# Nanobody side chains at a helical surface of Acinetobacter lysozyme

The target was a lysozyme from Acinetobacter, possibly a single domain of the protein. The site was a largely helical surface on which exposed leucines lay among polar and charged residues. The binder was a 125-residue nanobody.

Target sequence: MYLKYMVSDLKKFEAAVNKVTVALNQNQFDALVSLTYNIGTGAFSDSTLLKKLNSGDYKGAAVQFDVWVKAGGKRMQGLVNRRALERKLFEKAV

Starting nanobody: QVQLVESGGGLVQAGGSLRLSCAASGRTSRIEGTGWFRQAPGKEREFVAAINRSGGSTYYADSVKGRFTISRDNAKNTVYLQMNSLKPEDTAVYYCAASIFDSDDYGELWFYLYWGQGTQVTVSS

Folding the sequences together gives this model.
């Protein structure tokens, strides 16, 4: 089952992304909020994505979007597709 | 950062009409498209209609084509769903949703980031 996408208030997910210690443009911010909403603030905080991002490795962080594709232990095509759109947004020049 | 509020639901007899509204507030400039979904009791949420930011492209589920019309008023940051020729099978909670992604995946639940709380539509026979 996908992570819950019916939450109407994203403020806690925005707050989690605001703790990133390197500069983010608006596209990067939005992509990370979308990811964090879908995977949860705990998973984001512990992620390899965040570790790479905070070390200044934006390219390595972008690749890490593609790892978050399972629900209930199964690869889900909808998550694969969403991660791809999130990564594309993260990599998009402003 | 974006809030969506649906309104316009209610009880209507078969063959009647309703207009739903989805009012957006907050950082609405990041919204690339808005869709309507519906969920009947015991069923999965299903796509109804969607419209892109400019209003130049509209999309409809086959079950509502010719009966429902989606439109937008950018001055009010509001998307409308005009529902005509309503049938009992249209009975559901209707949700509006907004996406920040520039792609054609409007029929997919995973495409949408922001969701409203829903408005009930009940069509009696």
């Amino acid at each position: 089952m996908y992570l819950k996408y019916m939450v109407s208030d994203l403020k806690k997910f925005e707050a989690a992304v605001n703790k990133v210690t390197v500069a983010l443009n608006q596209n990067q911010f939005d992509a990370l909020v979308s990811l964090t909403y879908n995977i949860g603030t705990g998973a984001f905080s512990d992620s390899t994505l965040l570790k790479k991002l905070n070390s200044g490795d934006y390219k390595g962080a972008a690749v890490q979007f593609d790892v978050w594709v399972k629900a209930g232990g199964k690869r889900m095509q909808g998550l694969v597709n969403r991660r791809a759109l999130e990564r594309k947004l993260f990599e998009k020049a402003v | 950062q974006v809030q969506l509020v649906e309104s316009g639901g209610g009880l209507v007899q078969a063959g009647g009409s309703l207009r739903l509204s989805c009012a957006a507030s907050g950082r609405t400039s990041r919204i690339e498209g808005t869709g309507w979904f519906r969920q009947a009791p015991g069923k999965e949420r299903e796509f109804v209609a969607a419209i892109n930011r400019s209003g130049g492209s509209t999309y409809y589920a086959d079950s509502v084509k010719g009966r429902f019309t989606i439109s937008r008023d950018n001055a009010k940051n509001t998307v409308y769903l005009q529902m005509n020729s309503l049938k009992p099978e249209d009975t559901a909670v209707y949700y509006c949703a907004a996406s920040i992604f520039d792609s054609d995946d409007y029929g997919e639940l995973w495409f949408y980031l922001y969701w409203g709380q829903g408005t009930q539509v009940t069509v009696s026979s």

Residues are numbered sequentially along each chain, without an antibody numbering scheme. All structures and changes in binding were predicted, and none was measured. Each trial modified the reference, meaning the best design up to that point, and was compared with it.

## CDR3 against the target's leucines

Trial 1 made I100K and F101W, giving what was likely a much poorer binder than the reference. In the binder's CDR3 loop, Ile100 had packed against target Asp30 and Leu89, and Phe101 against Leu85, Glu86 and Leu89. The variant had no reliable bound structure. Added charge or a larger ring may have disturbed this leucine patch.

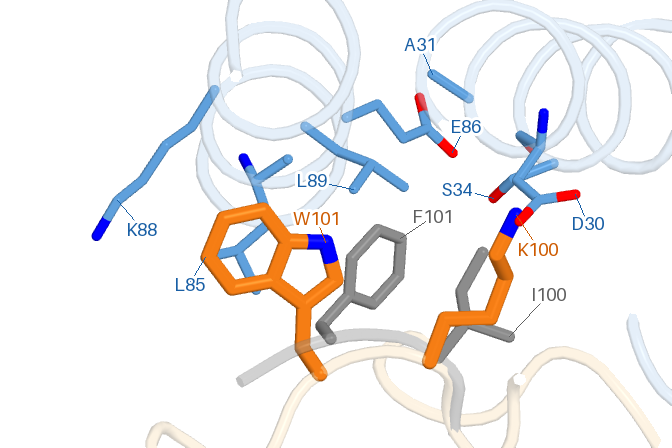
F101W and I100K, laid onto the earlier design's pose near target Asp30, Leu85 and Leu89, with old side chains gray, new ones orange and target residues blue. Here and below, any dashes link polar atoms that lie close in one sampled model; the description keeps to bonds found in a majority of the models.

Trial 2 introduced S103L and Y114V, and a severe impairment of binding was predicted. Binder Ser103 had rested on target Leu85, and Tyr114 on Leu10. Although both replacements were hydrophobic, as those partners were, no dependable placement emerged.

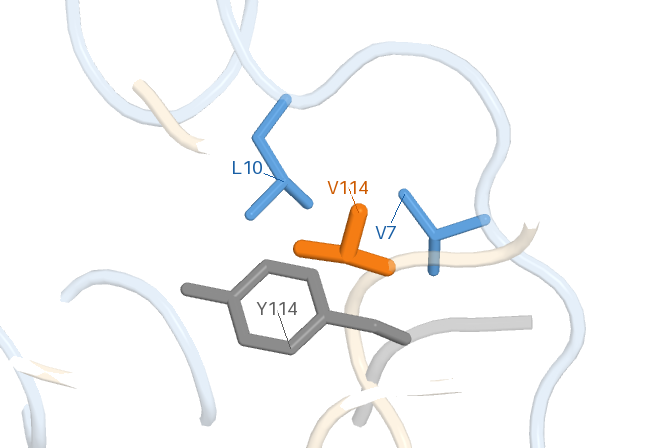
Y114V near target Val7 and Leu10.

In trial 3, F101W with L113I was predicted to weaken binding greatly. Binder Leu113 had contacted target Leu10, Ser34 and Tyr37, and isoleucine moved its branch closer to the backbone. The binding mode became uncertain, and either that change in shape or the larger ring at 101 could have been responsible.

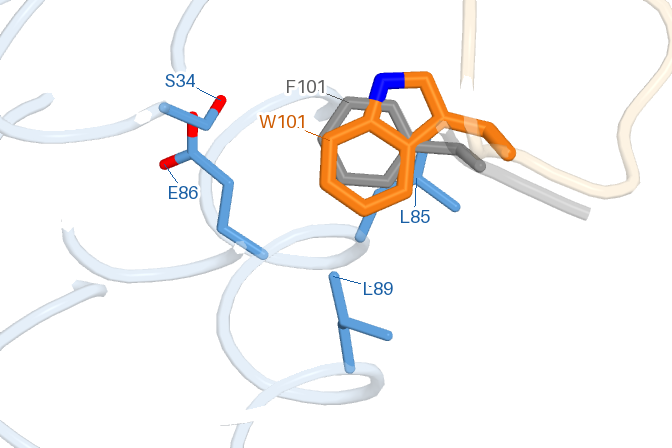
F101W near target Ser34, Leu85, Glu86 and Leu89.

For the S103T variant of trial 4, computed affinity fell sharply. One added methyl group beside target Leu85 was enough to leave the complex without a convincing arrangement. This suggested that binder position 103 had little room, or that the loop tolerated branching poorly there.

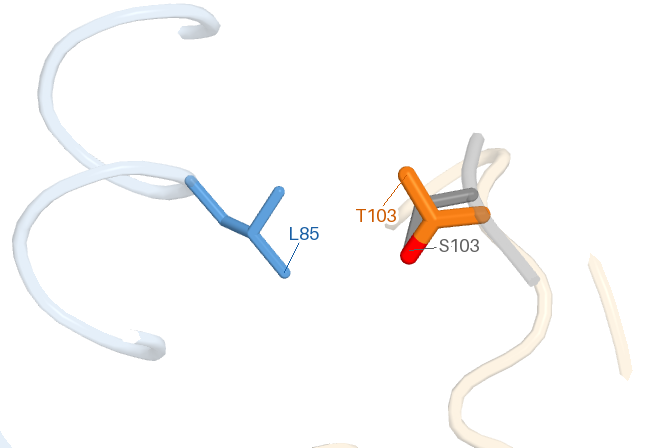
S103T beside target Leu85.

## CDR1 and CDR3 around target Gln26 and Asp30

Following R30Y and S103T in trial 5, predicted binding was greatly reduced. Arg30, in the binder's CDR1, had packed on target Gln26, hydrogen-bonded to Asn27 and formed a salt bridge with Asp30. The variant could not be placed reliably, but S103T alone had done the same, so the tyrosine's effect remained unknown.

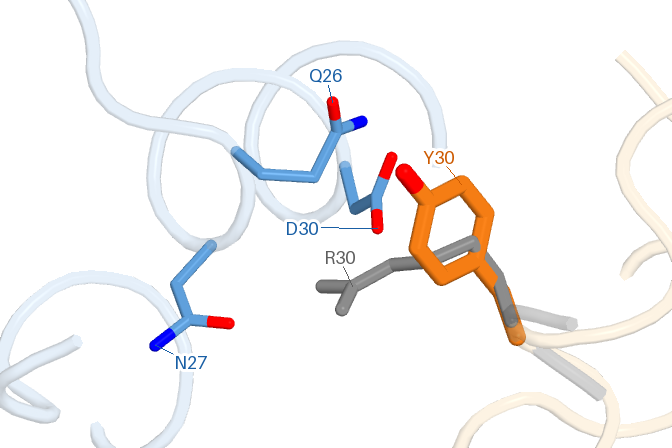
R30Y near target Gln26, Asn27 and Asp30.

Trial 6 combined F101V and S103V, likely yielding a far weaker binder. No trustworthy complex was obtained. Valine offered less surface than binder Phe101 for covering target Leu85 and Leu89, while at 103 it repeated the branched shape of threonine.

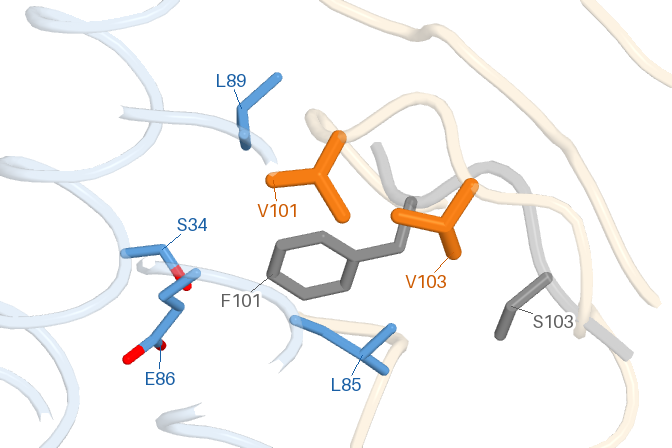
F101V and S103V near target Leu85, Glu86 and Leu89.

Trial 7 changed the binder by R27D and F101W, with a large expected loss of binding. Binder Arg27 had hydrogen-bonded to target Gln26, and the variant's contacts could not be established. Every design containing Trp101 had now fared badly, which cast suspicion on the larger ring without isolating it.

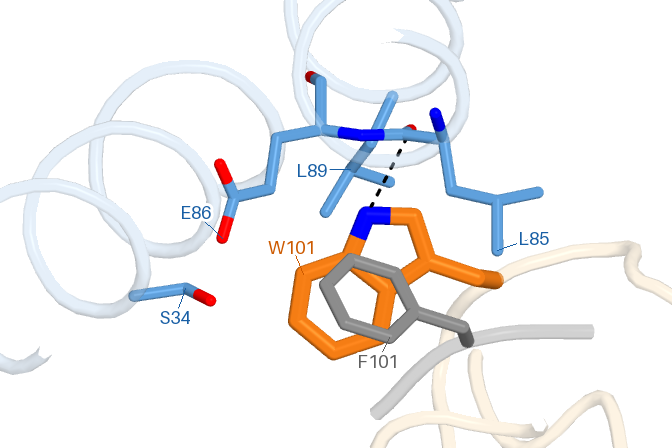
F101W beside target Ser34, Leu85, Glu86 and Leu89.

In trial 8, R30Y with I100H was predicted to weaken binding severely. Rings replaced two binder side chains that had met target Asp30, and no clear binding mode remained. They may have fitted that corner poorly.

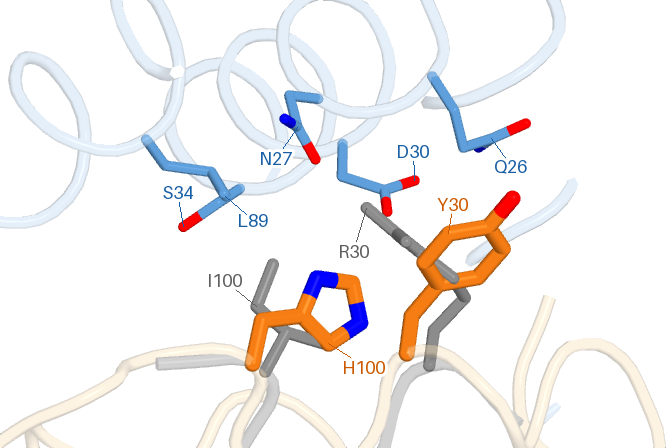
R30Y and I100H near target Gln26, Asn27, Asp30 and Leu89.

With I100K and L113W in trial 9, modelled affinity stayed about level, and the reference was kept. Binder Lys100 gave up target Leu89 but formed a salt bridge with Asp30. Trp113 lay against Asp30, Ser34 and Leu89, having left Leu10 and Tyr37. The nanobody shifted, costing its Trp110 a contact with target Gly78 and a backbone hydrogen bond to Arg82. Gains and losses apparently balanced.

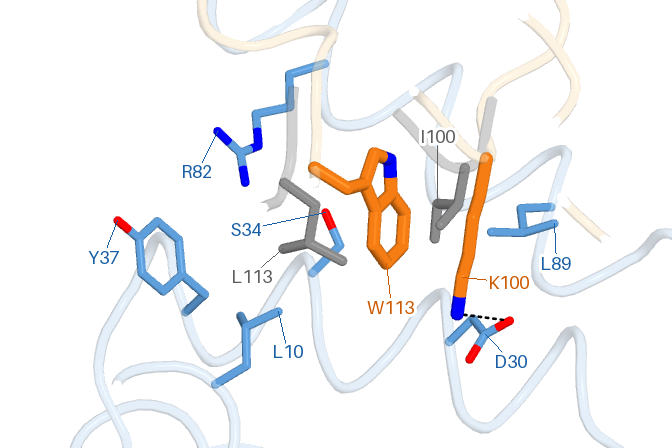
L113W and I100K near target Asp30, Ser34, Tyr37 and Leu89.

## CDR3 along the helix from target Arg82 to Leu89

After W110Q and L113I in trial 10, predicted binding was much diminished. Binder Trp110 had spread across target Gly78, Asn81, Arg82 and Leu85, a span that a smaller, polar glutamine could hardly cover. No credible complex formed, although the change at 113 may also have contributed.

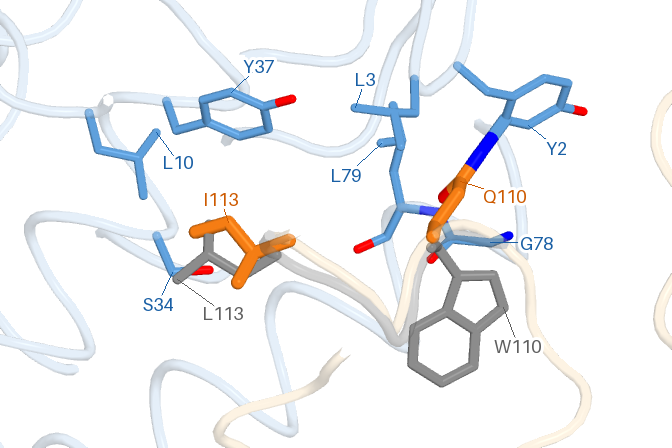
W110Q and L113I near target Leu10, Tyr37, Gly78 and Leu79.

Trial 11 made I100P and S103G, giving a likely better binder that became the reference. Binder Pro100 retained target Leu89, while Gly103 only grazed Leu85. The nanobody repositioned and gained salt bridges from its Glu32 to target Lys92 and from its Asp102 to Lys88, along with packing of Leu113 on target Asp30. Trp110 lost Gly78, Asn81 and its hydrogen bond to Arg82. Rigid proline and flexible glycine may together have reshaped the loop so that the charges could pair.

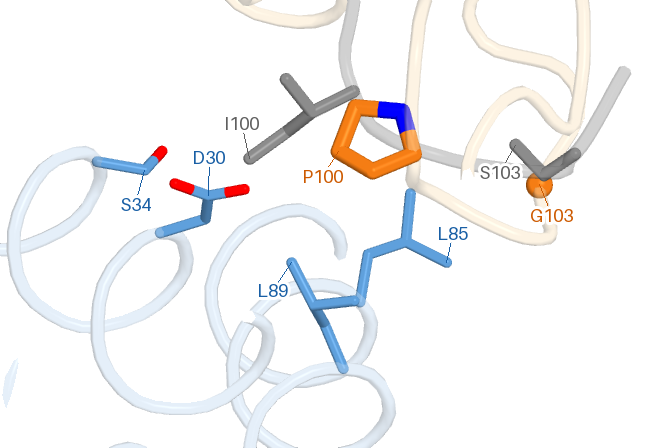
I100P and S103G near target Asp30, Leu85 and Leu89.

Trial 12 introduced D102L, and the predicted result was a major impairment. Binder Asp102 had both packed against target Lys88 and paired with its charge, whereas leucine merely brushed Lys88 and Leu85. Framework Arg45 also lost contact with target Leu3. This single change pointed to the salt bridge as an important anchor.

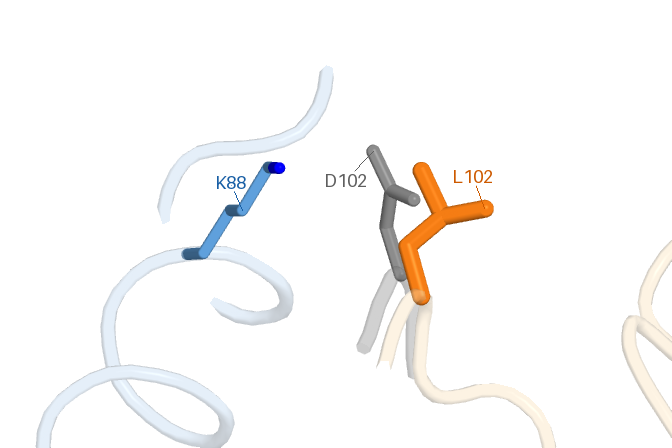
D102L beside target Lys88.

## The edges of the interface

In trial 13, R27L with Y114K was predicted to strengthen binding, and both changes were carried forward. Binder Arg27 had by then only skimmed target Gln26, and Leu27 made no consistent contact. Position 114 exchanged a tyrosine hydrogen bond to target Asp30 for a slight lysine contact with Glu14. Attraction between those opposite charges may have helped, but the contacts did not clearly explain the gain.

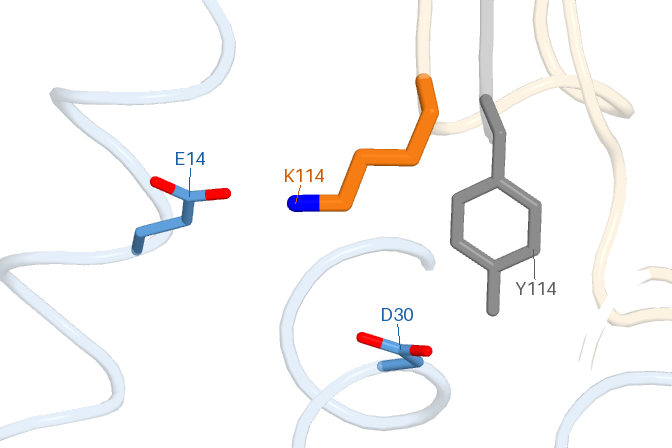
Y114K near target Glu14 and Asp30.

For P100K with G103S in trial 14, computed affinity dropped steeply. Binder Lys100 packed on target Asp30 and Leu89, formed a salt bridge with Asp30 and hydrogen-bonded to Asn27, while Ser103 regained Leu85. However, binder Arg30 lost its packing on Gln26, and Phe101 lost Ser34. The added contacts apparently could not replace the loop geometry afforded by proline and glycine.

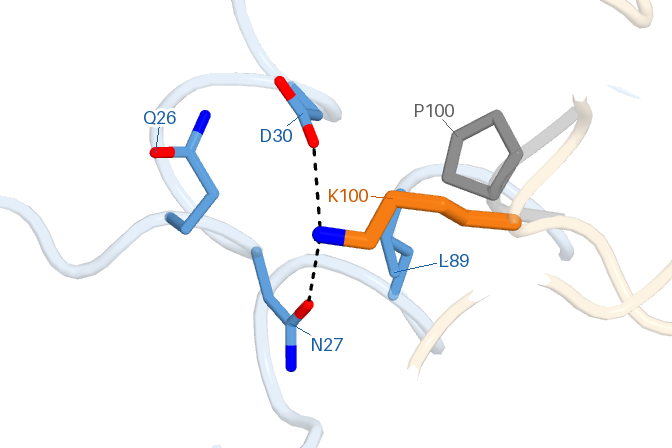
P100K near target Gln26, Asn27, Asp30 and Leu89.

Following D105F in trial 15, predicted binding was essentially unaltered, and the change was not retained. Binder Asp105 had scarcely reached target Leu85, whereas phenylalanine packed against both Asn81 and Leu85. The position accepted a ring but seemed too peripheral to profit from it.

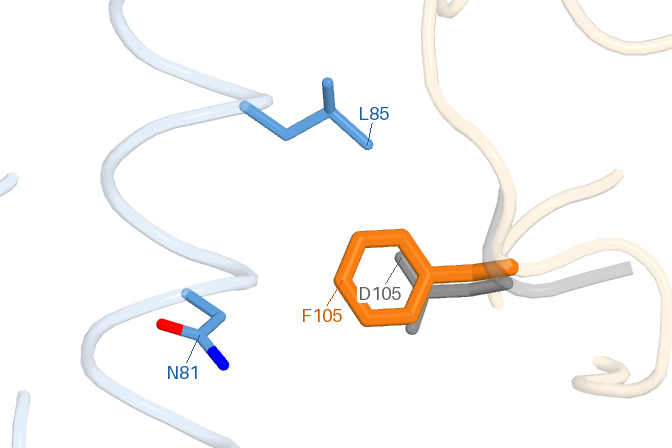
D105F beside target Asn81 and Leu85.

Trial 16 paired G103M with L113Y, likely producing a much poorer binder. Binder Leu113 had been lying against target Asp30 and Ser34, and the variant had no well-defined placement. Since position 113 had earlier accommodated tryptophan, methionine at 103 was the stronger suspect, though neither change was tested alone.

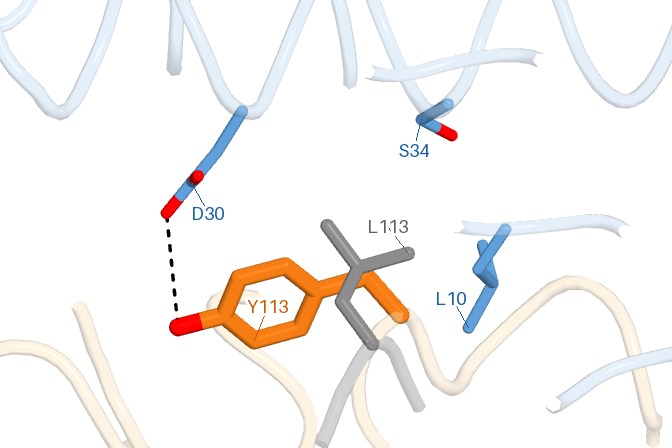
L113Y near target Leu10, Asp30 and Ser34.

Trial 17 changed the binder by R30S, which was predicted to enhance binding and gave a new reference. Binder Arg30 had still contacted target Gln26 and Asn27 but no longer formed its original salt bridge. Serine made no lasting target contact, so the contacts did not account for the gain. Removing a long, flexible side chain may have eased the fit.

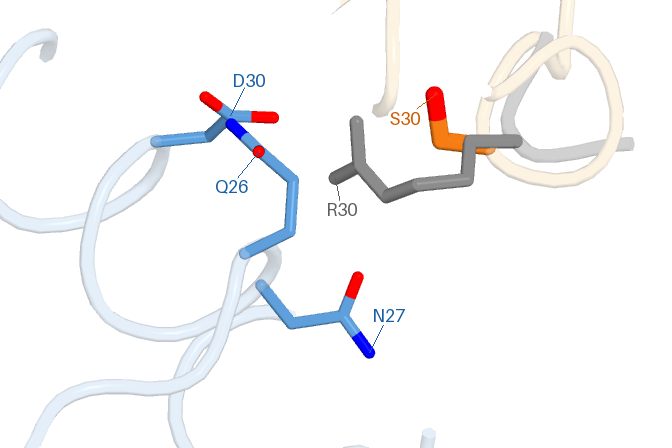
R30S near target Gln26, Asn27 and Asp30.

## Charged partners of target Glu14 and Lys92

In trial 18, G103F with K114E was predicted to weaken binding substantially. Binder Lys114 had by then formed a salt bridge with target Glu14. Glutamate lost that pairing and sat near the similarly charged target Asp30, while Phe103 found no stable partner. Both repulsion and bulk at 103 were plausible causes.

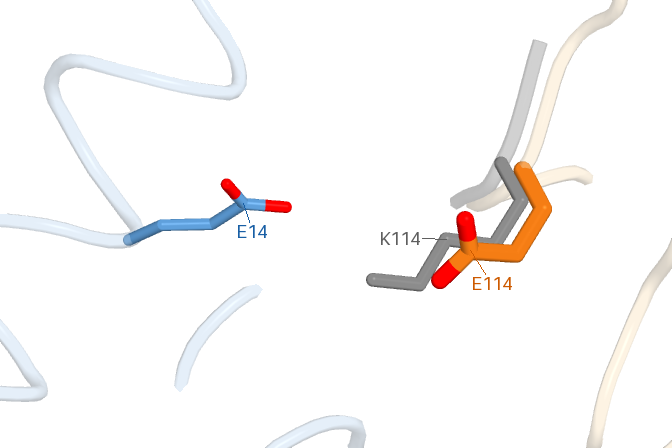
K114E near target Glu14.

For E32K with P100L in trial 19, modelled affinity fell far below that of the reference. Binder Lys32 faced target Lys92, replacing a salt bridge with like charges, and Leu100 kept target Asp30 but lost Leu89. Binder Lys114 switched its salt bridge from Glu14 to Asp30, Phe101 lost Ser34, and Gln1 gained a hydrogen bond to target Gln26. Charge reversal and loss of the proline may both have unsettled the interface.

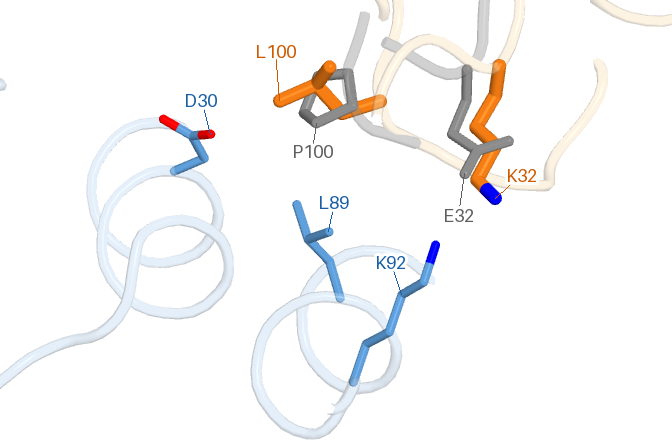
P100L and E32K near target Asp30, Leu89 and Lys92.

## The resulting interface

The best design overall came from trial 17 and carried R27L, R30S, I100P, S103G and Y114K. It was predicted to bind far better than the starting nanobody, with a confidently modelled interface.

Final nanobody: QVQLVESGGGLVQAGGSLRLSCAASGLTSSIEGTGWFRQAPGKEREFVAAINRSGGSTYYADSVKGRFTISRDNAKNTVYLQMNSLKPEDTAVYYCAASPFDGDDYGELWFYLKWGQGTQVTVSS

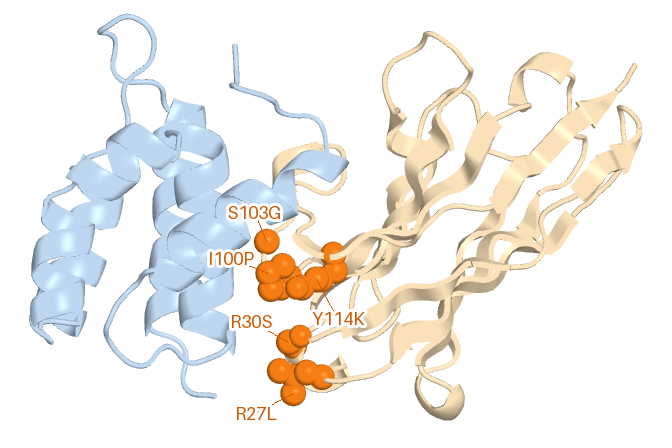
The final complex, with the target pale blue, the binder pale orange and side chains that differ from the start as orange spheres.

The predictions favored a hydrophobic center bordered by complementary charges. Binder Phe101 covered target Ser34, Leu85, Glu86 and Leu89, while Pro100 lay on Asp30 and Leu89, Leu113 on Asp30 and Ser34, and Trp110 on Arg82. Around them, acidic binder residues at 32 and 102 paired with target Lys92 and Lys88, and a lysine at 114 paired with Glu14. Proline at 100 with glycine at 103 was the preferred loop combination. Near target Gln26, serine was favored over arginine at binder position 30, and Leu27 packed against that glutamine in the final model.

The predictions argued against any side chain larger than serine at 103, against removing the acid at 102, and against placing like charges opposite the target's lysines or acids. Replacing Phe101 or Trp110 also looked unfavorable, although those changes were only tested alongside others. Extra contacts alone, as with phenylalanine at 105, brought no predicted benefit.